# Reading a nanobody's interface with YabP

The starting design is a nanobody that rests its binding loops, the CDRs, on the strands and loops of YabP, a sporulation protein from Eubacteriales.

Target: MGFLEKLIRKKAPNGATAKRSRAMELHGQAIKYVTERVDENDNVVGRGGSISVRNGELLLFSSDKILLRADIASLDASYLLSGDGVVLTAPNLEEEGKERRYVAYFVYYRK

Starting nanobody: QVQLVESGGGLVQPGRSLRLSCAASGYSGVFVLMAWYRQAPGKQRELVASIFPDGDANYADSVKGRFTISRDNGKNTVYLQMNSLKPEDTAVYYCNVDGRDYWGQGTQVTVSS

Co-folded model of the target and the binder:
């Protein structure tokens, strides 16, 4: 990852209570795009959708499917520095625990 | 290899306007999020504005109504129209793409009498 090895993001919580609190902040969040970094490219892998939290799990729903189902205890959820999204890193329970890292971009709040 | 080149900064009097440009080269796709940040001496880098490919944009409260972000997806270029400039807008302005921890040289904006 030459010049793009890290995303600009806030520190992720690492305690169980803090992880649950962060996940609840995301519950109900509408999603505009989901991207995944492959090699040096950020590929759009989902459009629309939302984040749900239930039964100790976070679900990232996008493009009419569950892109990520993660045990909150194993989830790293870091907001982008801009506040425009969240970087979600976890074993994906939909894929037998394969490690996934997604950037989920939020729908902007407009009033 | 993505390269970011900011331009359009300068020294201007309060109340004047500047238009910043940032060309992103070395990438054939469309960036999802393009943004402008600024950093004044002794301060942390802060978000000024951001924009998605469909034109949906967000602004820091301090610049709402004065600054306008826009983008040209075909050129992977993002712009910042800065009107009614104030001394507190003095900073180095940086563009950013997809929240990556990579930064160009930036372009200096100085607003002073």
């Amino acid at each position: 990852m030459g010049f793009l090895e890290k995303l600009i993001r806030k520190k992720a919580p690492n305690g169980a209570t803090a992880k649950r609190s962060r996940a609840m902040e995301l519950h109900g969040q509408a999603i505009k795009y989901v991207t995944e970094r492959v090699d040096e490219n950020d590929n759009v892998v989902g459009r629309g959708g939302s984040i749900s939290v239930r039964n100790g799990e976070l679900l990232l729903f996008s493009s009419d499917k569950i892109l990520l189902r993660a045990d909150i205890a194993s989830l790293d959820a870091s907001y982008l520095l801009s506040g425009d999204g969240v970087v979600l890193t976890a074993p994906n329970l939909e894929e037998e625990g394969k490690e996934r890292r997604y950037v989920a971009y939020f729908v902007y709040y407009r009033k | 290899q993505v390269q970011l080149v900011e331009s359009g900064g300068g020294l201007v009097q309060p109340g004047r306007s500047l238009r910043l440009s940032c060309a992103a080269s070395g990438y054939s796709g469309v960036f999802v999020l393009m943004a402008w940040y600024r950093q004044a001496p002794g301060k942390q880098r802060e978000l000024v504005a951001s924009i998605f490919p469909d034109g949906d944009a967000n602004y820091a409260d301090s610049v709402k109504g004065r600054f306008t972000i826009s983008r040209d997806n075909g050129k992977n270029t993002v712009y910042l129209q800065m009107n009614s400039l104030k001394p507190e807008d003095t900073a180095v302005y940086y563009c950013n793409v997809d929240g990556r921890d990579y930064w160009g040289q930036g372009t200096q904006v100085t607003v002073s009498s």

Numbering runs sequentially along each chain rather than by an antibody scheme, and residues are the nanobody's unless marked as the target's. Val32, Leu33 and Phe52 cover a patch around target Tyr33 and Tyr105. Asp54 and Asp56 pair with target Lys32, while Arg100 pairs with target Asp42.

Every structure here is predicted, and every effect comes from comparing those predictions rather than from measurement. Each variant is made from the reference, the best design so far, and judged against it.

## Aspartate 54 to glutamate, alanine 57 to isoleucine, aspartate 98 to lysine

What do these mutations do together?

Predicted binding is greatly reduced. Asp54 pairs with target Lys32, Ala57 grazes target Tyr108, and Asp98 lies near the like-charged target Asp42. Lysine at 98 could relieve that repulsion, but the variant has no reliable placement, so the cause is unclear.

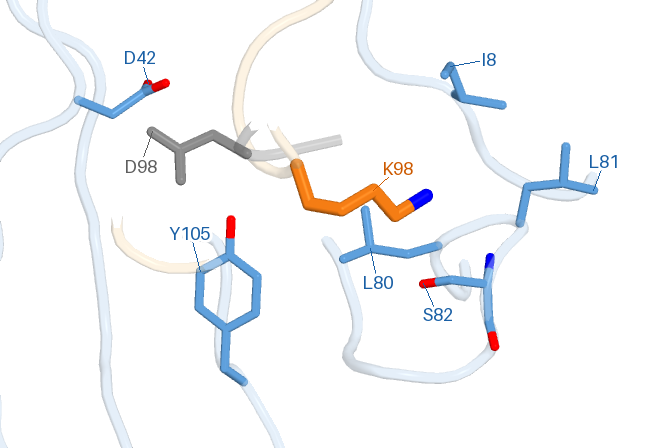
Aspartate 98 to lysine, overlaid on the earlier pose near target Asp42 and Tyr105, with the old side chain gray, the new one orange and target residues blue. These views use one predicted model apiece and draw its polar contacts as dashes; the text goes by what most predictions agree on, which may be fewer bonds.

## Valine 32 to proline, leucine 33 to serine, serine 50 to isoleucine, phenylalanine 52 to leucine

How does the nanobody respond to changes across CDR1 and CDR2?

Predicted binding is sharply reduced, with no dependable pose. In the reference, Val32, Leu33 and Phe52 all touch target Tyr105, and Ser50 hydrogen-bonds to target Asp84 and Tyr108. Disturbing both the packing and that hydroxyl is probably too much.

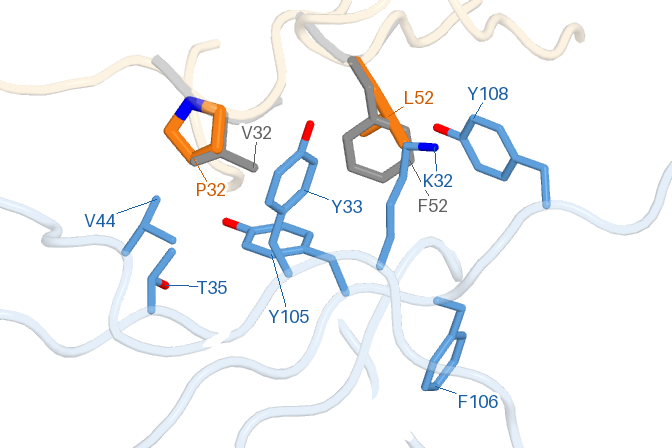
Phenylalanine 52 to leucine and valine 32 to proline, overlaid on the earlier pose near target Tyr33 and Tyr105.

## Arginine 100 to tyrosine

What happens when a ring replaces this CDR3 charge?

It reduces predicted binding. Arginine forms a salt bridge with target Asp42 despite nearby target Arg37, whereas tyrosine only brushes them. In this pose, the ring apparently offers too little in exchange.

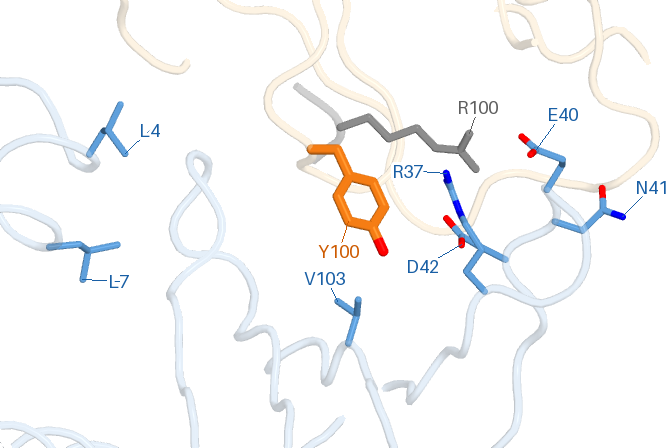
Arginine 100 to tyrosine, near target Arg37 and Asp42.

## Asparagine 58 to leucine

How does a hydrophobic residue fare here in CDR2?

Predicted binding is much reduced. Asparagine rests against target Tyr108, while the leucine variant cannot be placed with confidence. The site may prefer a polar group, though the contacts cannot establish that.

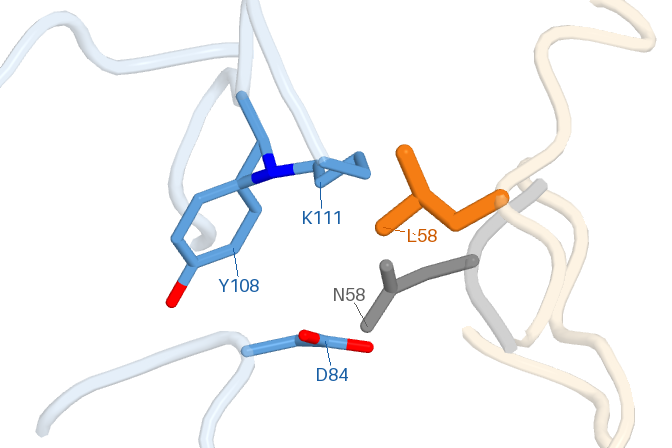
Asparagine 58 to leucine, near target Asp84 and Tyr108.

## Asparagine 58 to arginine, glycine 99 to alanine, arginine 100 to tyrosine

What follows when CDR2 and CDR3 change together?

Predicted binding is improved, and this variant becomes the reference. The pose shifts. Arg58 keeps the contact with target Tyr108, adding a salt bridge to target Asp84 and a hydrogen bond to the backbone of target Phe106. Ala99 grazes target Leu80 and Tyr105. Tyr100 now lies against target Arg37 and bonds to the backbone of target Glu40. Tyrosine alone was unfavorable, so its companions evidently matter, but their shares cannot be separated.

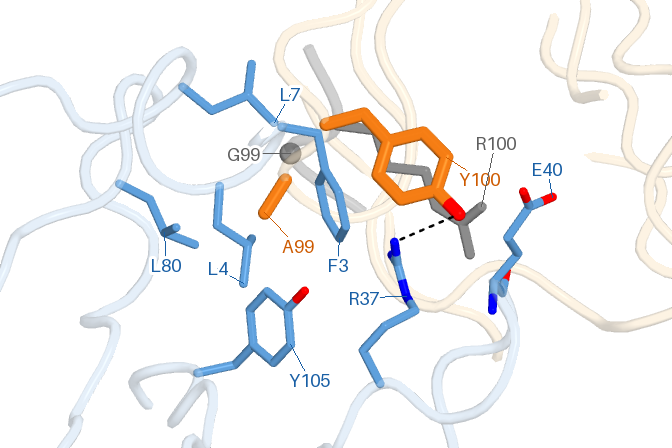
Arginine 100 to tyrosine and glycine 99 to alanine, near target Arg37, Glu40 and Leu80.

## Aspartate 56 to serine, alanine 99 to isoleucine, tyrosine 100 to methionine

Where does this trio leave the design?

Predicted binding is heavily reduced. Ile99 reaches target Val103, but Ser56 gives up the salt bridge to target Lys32, and Met100 lacks tyrosine's bond to target Glu40. The pose also moves, separating Pro53 from target Tyr33. The losses seem to outweigh the added packing.

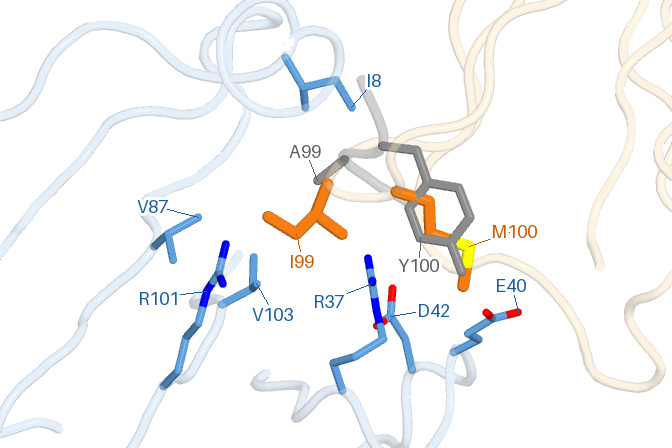
Alanine 99 to isoleucine and tyrosine 100 to methionine, near target Arg37 and Val103.

## Tyrosine 100 to asparagine

What is the effect of a smaller polar side chain?

The mutation reduces predicted binding. Asparagine hardly reaches target Arg37 and loses the bond to target Glu40, suggesting that tyrosine's reach and flat face count in this pose.

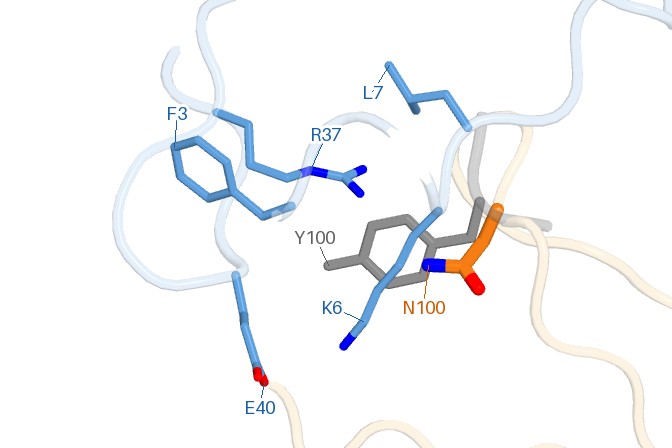
Tyrosine 100 to asparagine, near target Arg37 and Glu40.

## Tyrosine 27 to arginine

What does a positive charge in CDR1 do?

It improves predicted binding and is carried forward. Tyrosine touches target Asn41 and bonds to the backbone of target Asp42, while arginine bonds to the backbone of target Glu40. Elsewhere, Tyr37 and Ala99 engage target Ile8, and the Asp98 backbone bonds to target Arg37, so the benefit may be indirect.

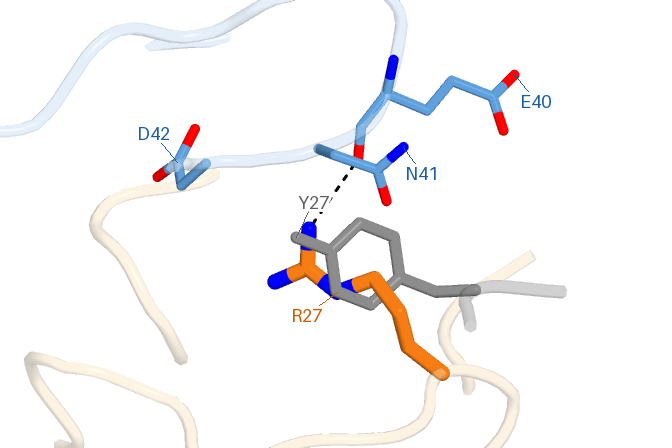
Tyrosine 27 to arginine, near target Glu40, Asn41 and Asp42.

## Phenylalanine 52 to histidine, arginine 58 to tyrosine, tyrosine 100 to serine, aspartate 101 to arginine

How do these substitutions combine?

Predicted binding is greatly reduced, and the pose becomes uncertain. The set alters Phe52 on the target's tyrosine patch, Arg58 at target Asp84, Tyr100 on target Arg37, and Asp101 beside target Lys6. Any of these could contribute.

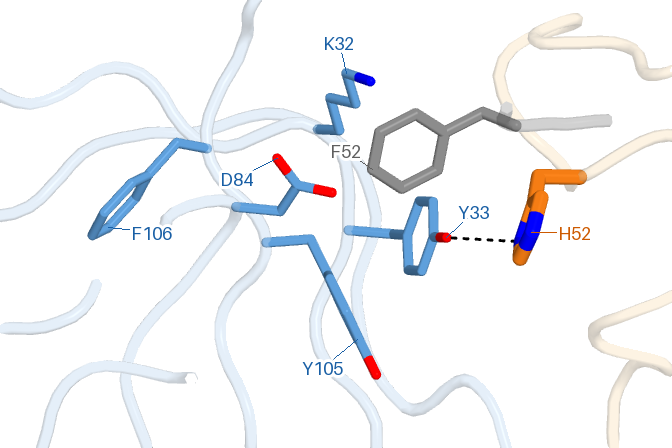
Phenylalanine 52 to histidine, near target Lys32, Tyr33 and Tyr105.

## Arginine 27 to asparagine, serine 28 to threonine, proline 53 to isoleucine, aspartate 98 to proline

What comes of changing all three loops?

Predicted binding is improved, making this the reference. Asn27 and Thr28 touch the target only lightly, and Ile53 takes over proline's contact with target Tyr33. Pro98 rests on target Ser82, removing a negative charge from beside target Asp42. In the shifted pose, the contacts of Tyr37 and Ala99 with target Ile8 disappear, while Val32 gains target Thr35 and Asp42. Relieved repulsion is a plausible contributor, but no mutation is isolated.

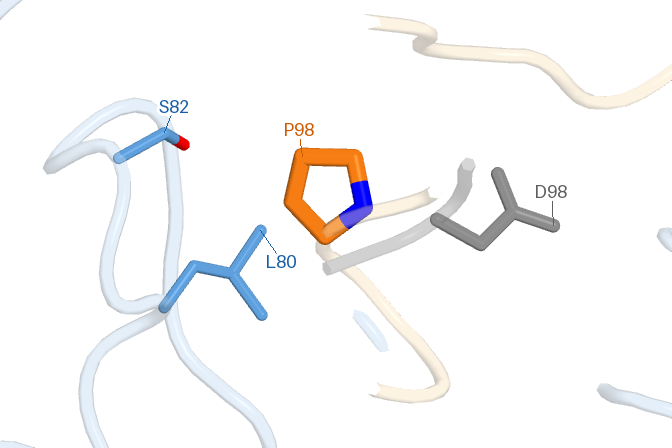
Aspartate 98 to proline, near target Leu80 and Ser82, with the old binder overlaid on the new pose.

## Valine 32 to alanine, arginine 58 to histidine, tyrosine 100 to isoleucine

How does this set compare with the reference?

Predicted binding is far reduced, and no trustworthy pose emerges. Alanine offers less surface to the target's tyrosines, histidine is shorter and less charged than the arginine at target Asp84, and isoleucine lacks the hydroxyl available to target Asp42. These costs may accumulate.

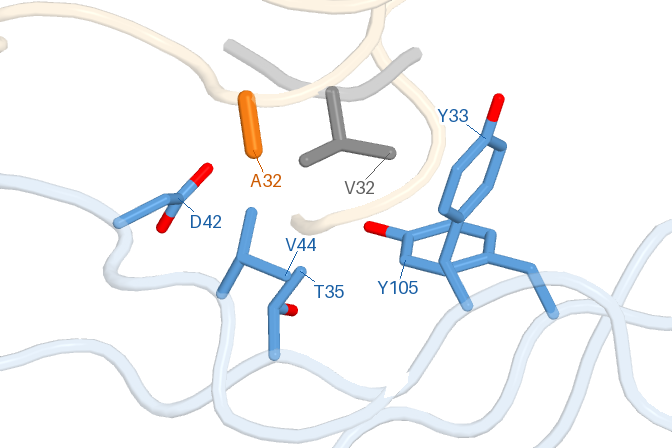
Valine 32 to alanine, near target Tyr33, Thr35 and Tyr105.

## Valine 32 to isoleucine, aspartate 56 to asparagine, tyrosine 100 to glutamate

What results from extra bulk and rearranged charge?

A large reduction in predicted binding results. Ile32 keeps the target's tyrosines but loses target Asp42, and neutral Asn56 forfeits the salt bridge to target Lys32. Glu100 pairs with target Arg101, yet replaces a hydrogen bond to target Asp42 with likely repulsion.

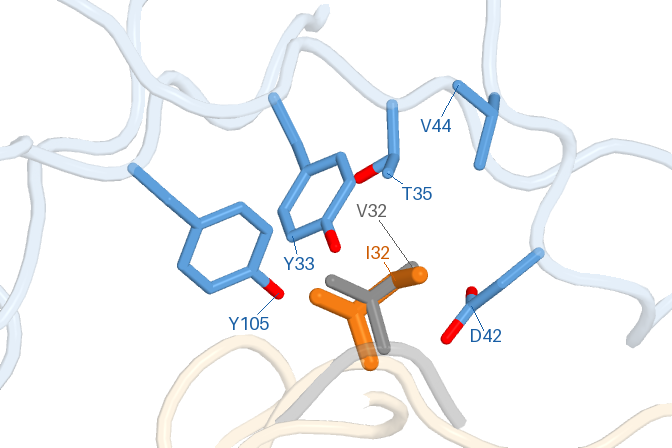
Valine 32 to isoleucine, near target Tyr33, Asp42 and Tyr105.

## Tyrosine 100 to glutamate

What does the glutamate do alone?

Predicted binding is reduced, though less than in the combination. Salt bridges form with target Arg37 and Arg101, but the carboxylate sits near target Asp42. This mixed-charge site seems to suit neutral tyrosine better.

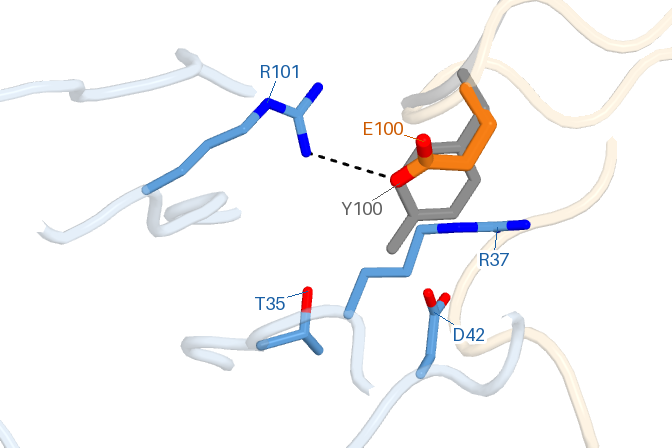
Tyrosine 100 to glutamate, near target Arg37, Asp42 and Arg101.

## Aspartate 101 to tyrosine

How does the neighboring position take an aromatic residue?

Predicted binding is strongly reduced. Aspartate pairs with target Lys10, whereas tyrosine finds no steady partner, and Gln44 loses target Phe3. The salt bridge may help hold the target's N-terminal segment against the nanobody.

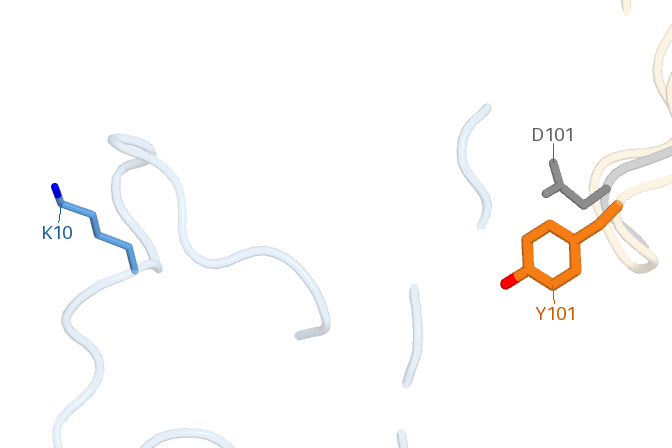
Aspartate 101 to tyrosine, near target Lys10.

## Glycine 29 to asparagine, aspartate 54 to proline, tyrosine 100 to tryptophan

What is the net effect of these mutations?

Together they greatly reduce predicted binding. Asn29 gains a backbone bond to target Asn41, and Trp100 preserves tyrosine's contacts. However, Pro54 abandons target Lys32 and Tyr33, and Ile53 loses that tyrosine too. CDR2 is the likeliest, though unproven, source of the drop.

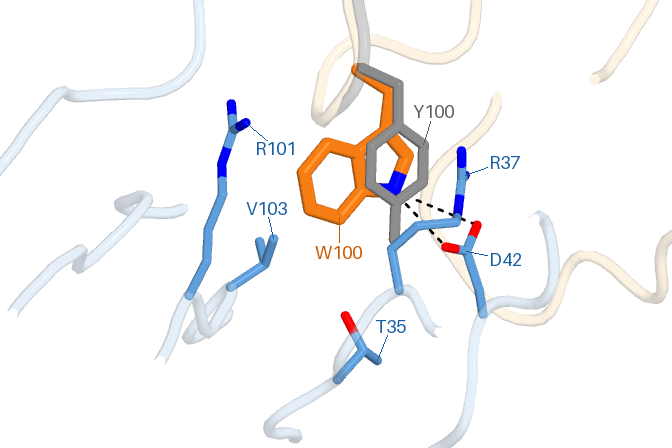
Tyrosine 100 to tryptophan, near target Arg37, Asp42 and Arg101.

## Serine 50 to leucine, aspartate 56 to asparagine, arginine 58 to histidine, tyrosine 102 to leucine

How do these CDR2 and CDR3 replacements fare?

Predicted binding is sharply reduced. Leu50 and His58 give up their bonds to target Asp84, Asn56 scarcely meets target Lys32, and Leu102 loses target Arg37. The target's charged groups probably miss their polar partners.

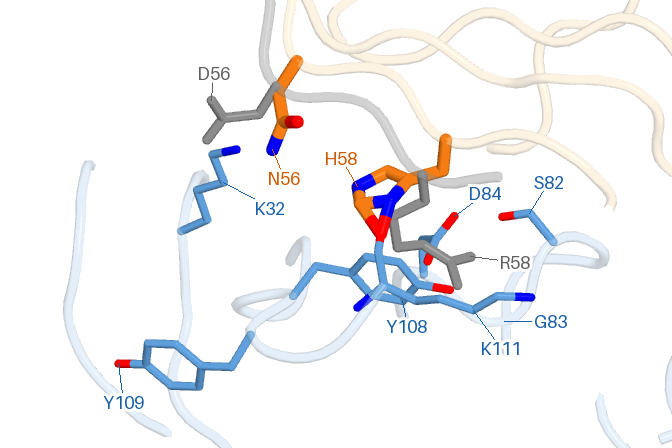
Arginine 58 to histidine and aspartate 56 to asparagine, near target Lys32, Asp84 and Tyr108.

## Valine 32 to isoleucine, phenylalanine 52 to tyrosine, arginine 58 to tyrosine, proline 98 to alanine

What happens with this tyrosine-rich set?

Predicted binding is reduced by a wide margin. The pose shifts, with Ile32 reaching target Val44 and Tyr52 bonding to the backbone of target Phe106. But Ile32 leaves target Asp42, Ala98 leaves target Ser82, and the salt bridges to target Asp84 and Lys10 vanish. The new contacts apparently cannot compensate.

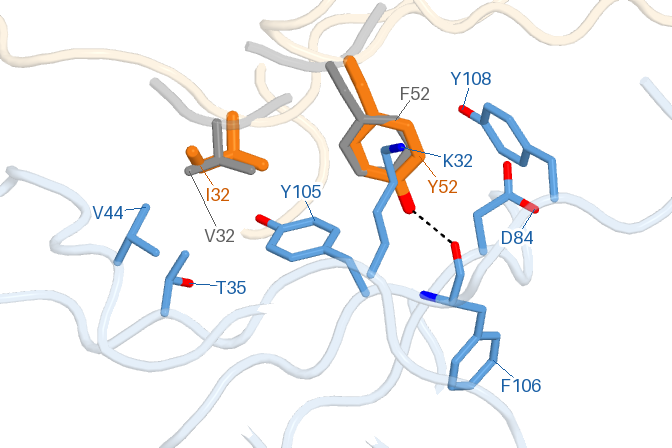
Phenylalanine 52 to tyrosine and valine 32 to isoleucine, near target Val44, Tyr105 and Phe106.

## Serine 50 to asparagine, proline 98 to glycine, tyrosine 100 to phenylalanine, tyrosine 102 to leucine

How does the interface take these changes?

They leave predicted binding much reduced. Asn50 still bonds to target Asp84, but Phe100 loses the hydrogen bond to target Asp42, Leu102 leaves target Arg37, and Gly98 leaves target Ser82. The salt bridge from Asp101 to target Lys10 also goes, perhaps because glycine loosens CDR3.

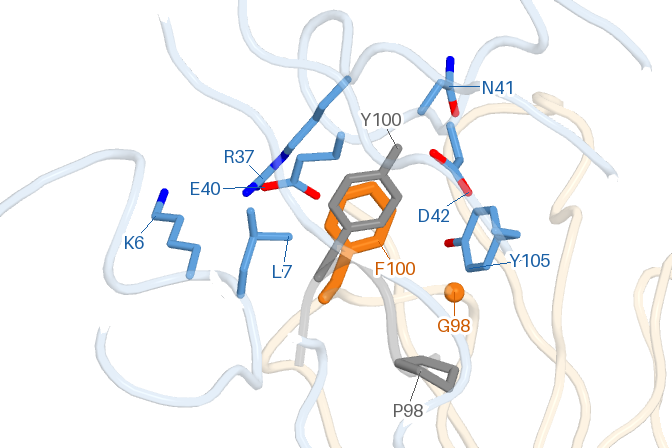
Tyrosine 100 to phenylalanine and proline 98 to glycine, near target Arg37, Asp42 and Tyr105.

## The resulting design and the target's preferences

The best design carries Asn27, Thr28, Ile53, Arg58, Pro98, Ala99 and Tyr100. Its predicted binding is greatly improved over the start, and its interface is modelled with confidence.

Final nanobody: QVQLVESGGGLVQPGRSLRLSCAASGNTGVFVLMAWYRQAPGKQRELVASIFIDGDARYADSVKGRFTISRDNGKNTVYLQMNSLKPEDTAVYYCNVPAYDYWGQGTQVTVSS

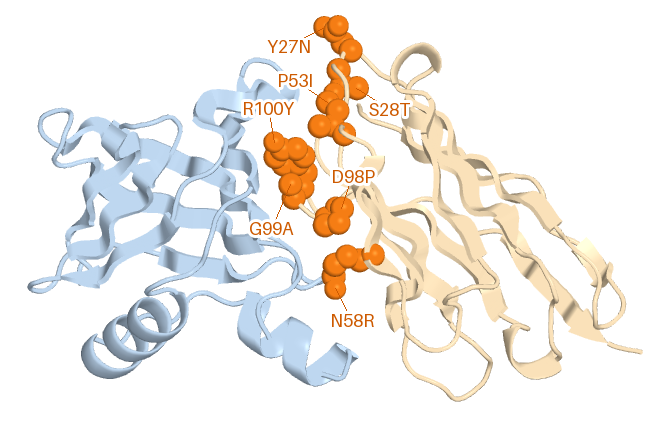
The final complex, with the target pale blue, the binder pale orange and side chains that differ from the start as orange spheres.

The predictions favor a hydrophobic center, with Val32, Leu33, Phe52 and Ile53 covering target Tyr33 and Tyr105. Framework residues extend it, with Tyr37 and Trp103 on target Leu81, and Gln44 and Arg45 on target Phe3.

Around that center, they favor matched polar partners: aspartates at 54 and 56 for target Lys32, Ser50 and Arg58 for target Asp84, and Asp101 for target Lys10. In the final pose, tyrosines at 100 and 102 suit target Arg37, with Tyr100 also bonding to target Asp42, and uncharged Pro98 fits against target Ser82. Many of these preferences rest on grouped mutations and are tentative.

The modelled results argue against leucine at 58, asparagine or glutamate at 100, and tyrosine at 101. More broadly, they discourage placing an acid beside target Asp42 or trading the surrounding salt bridges for extra bulk.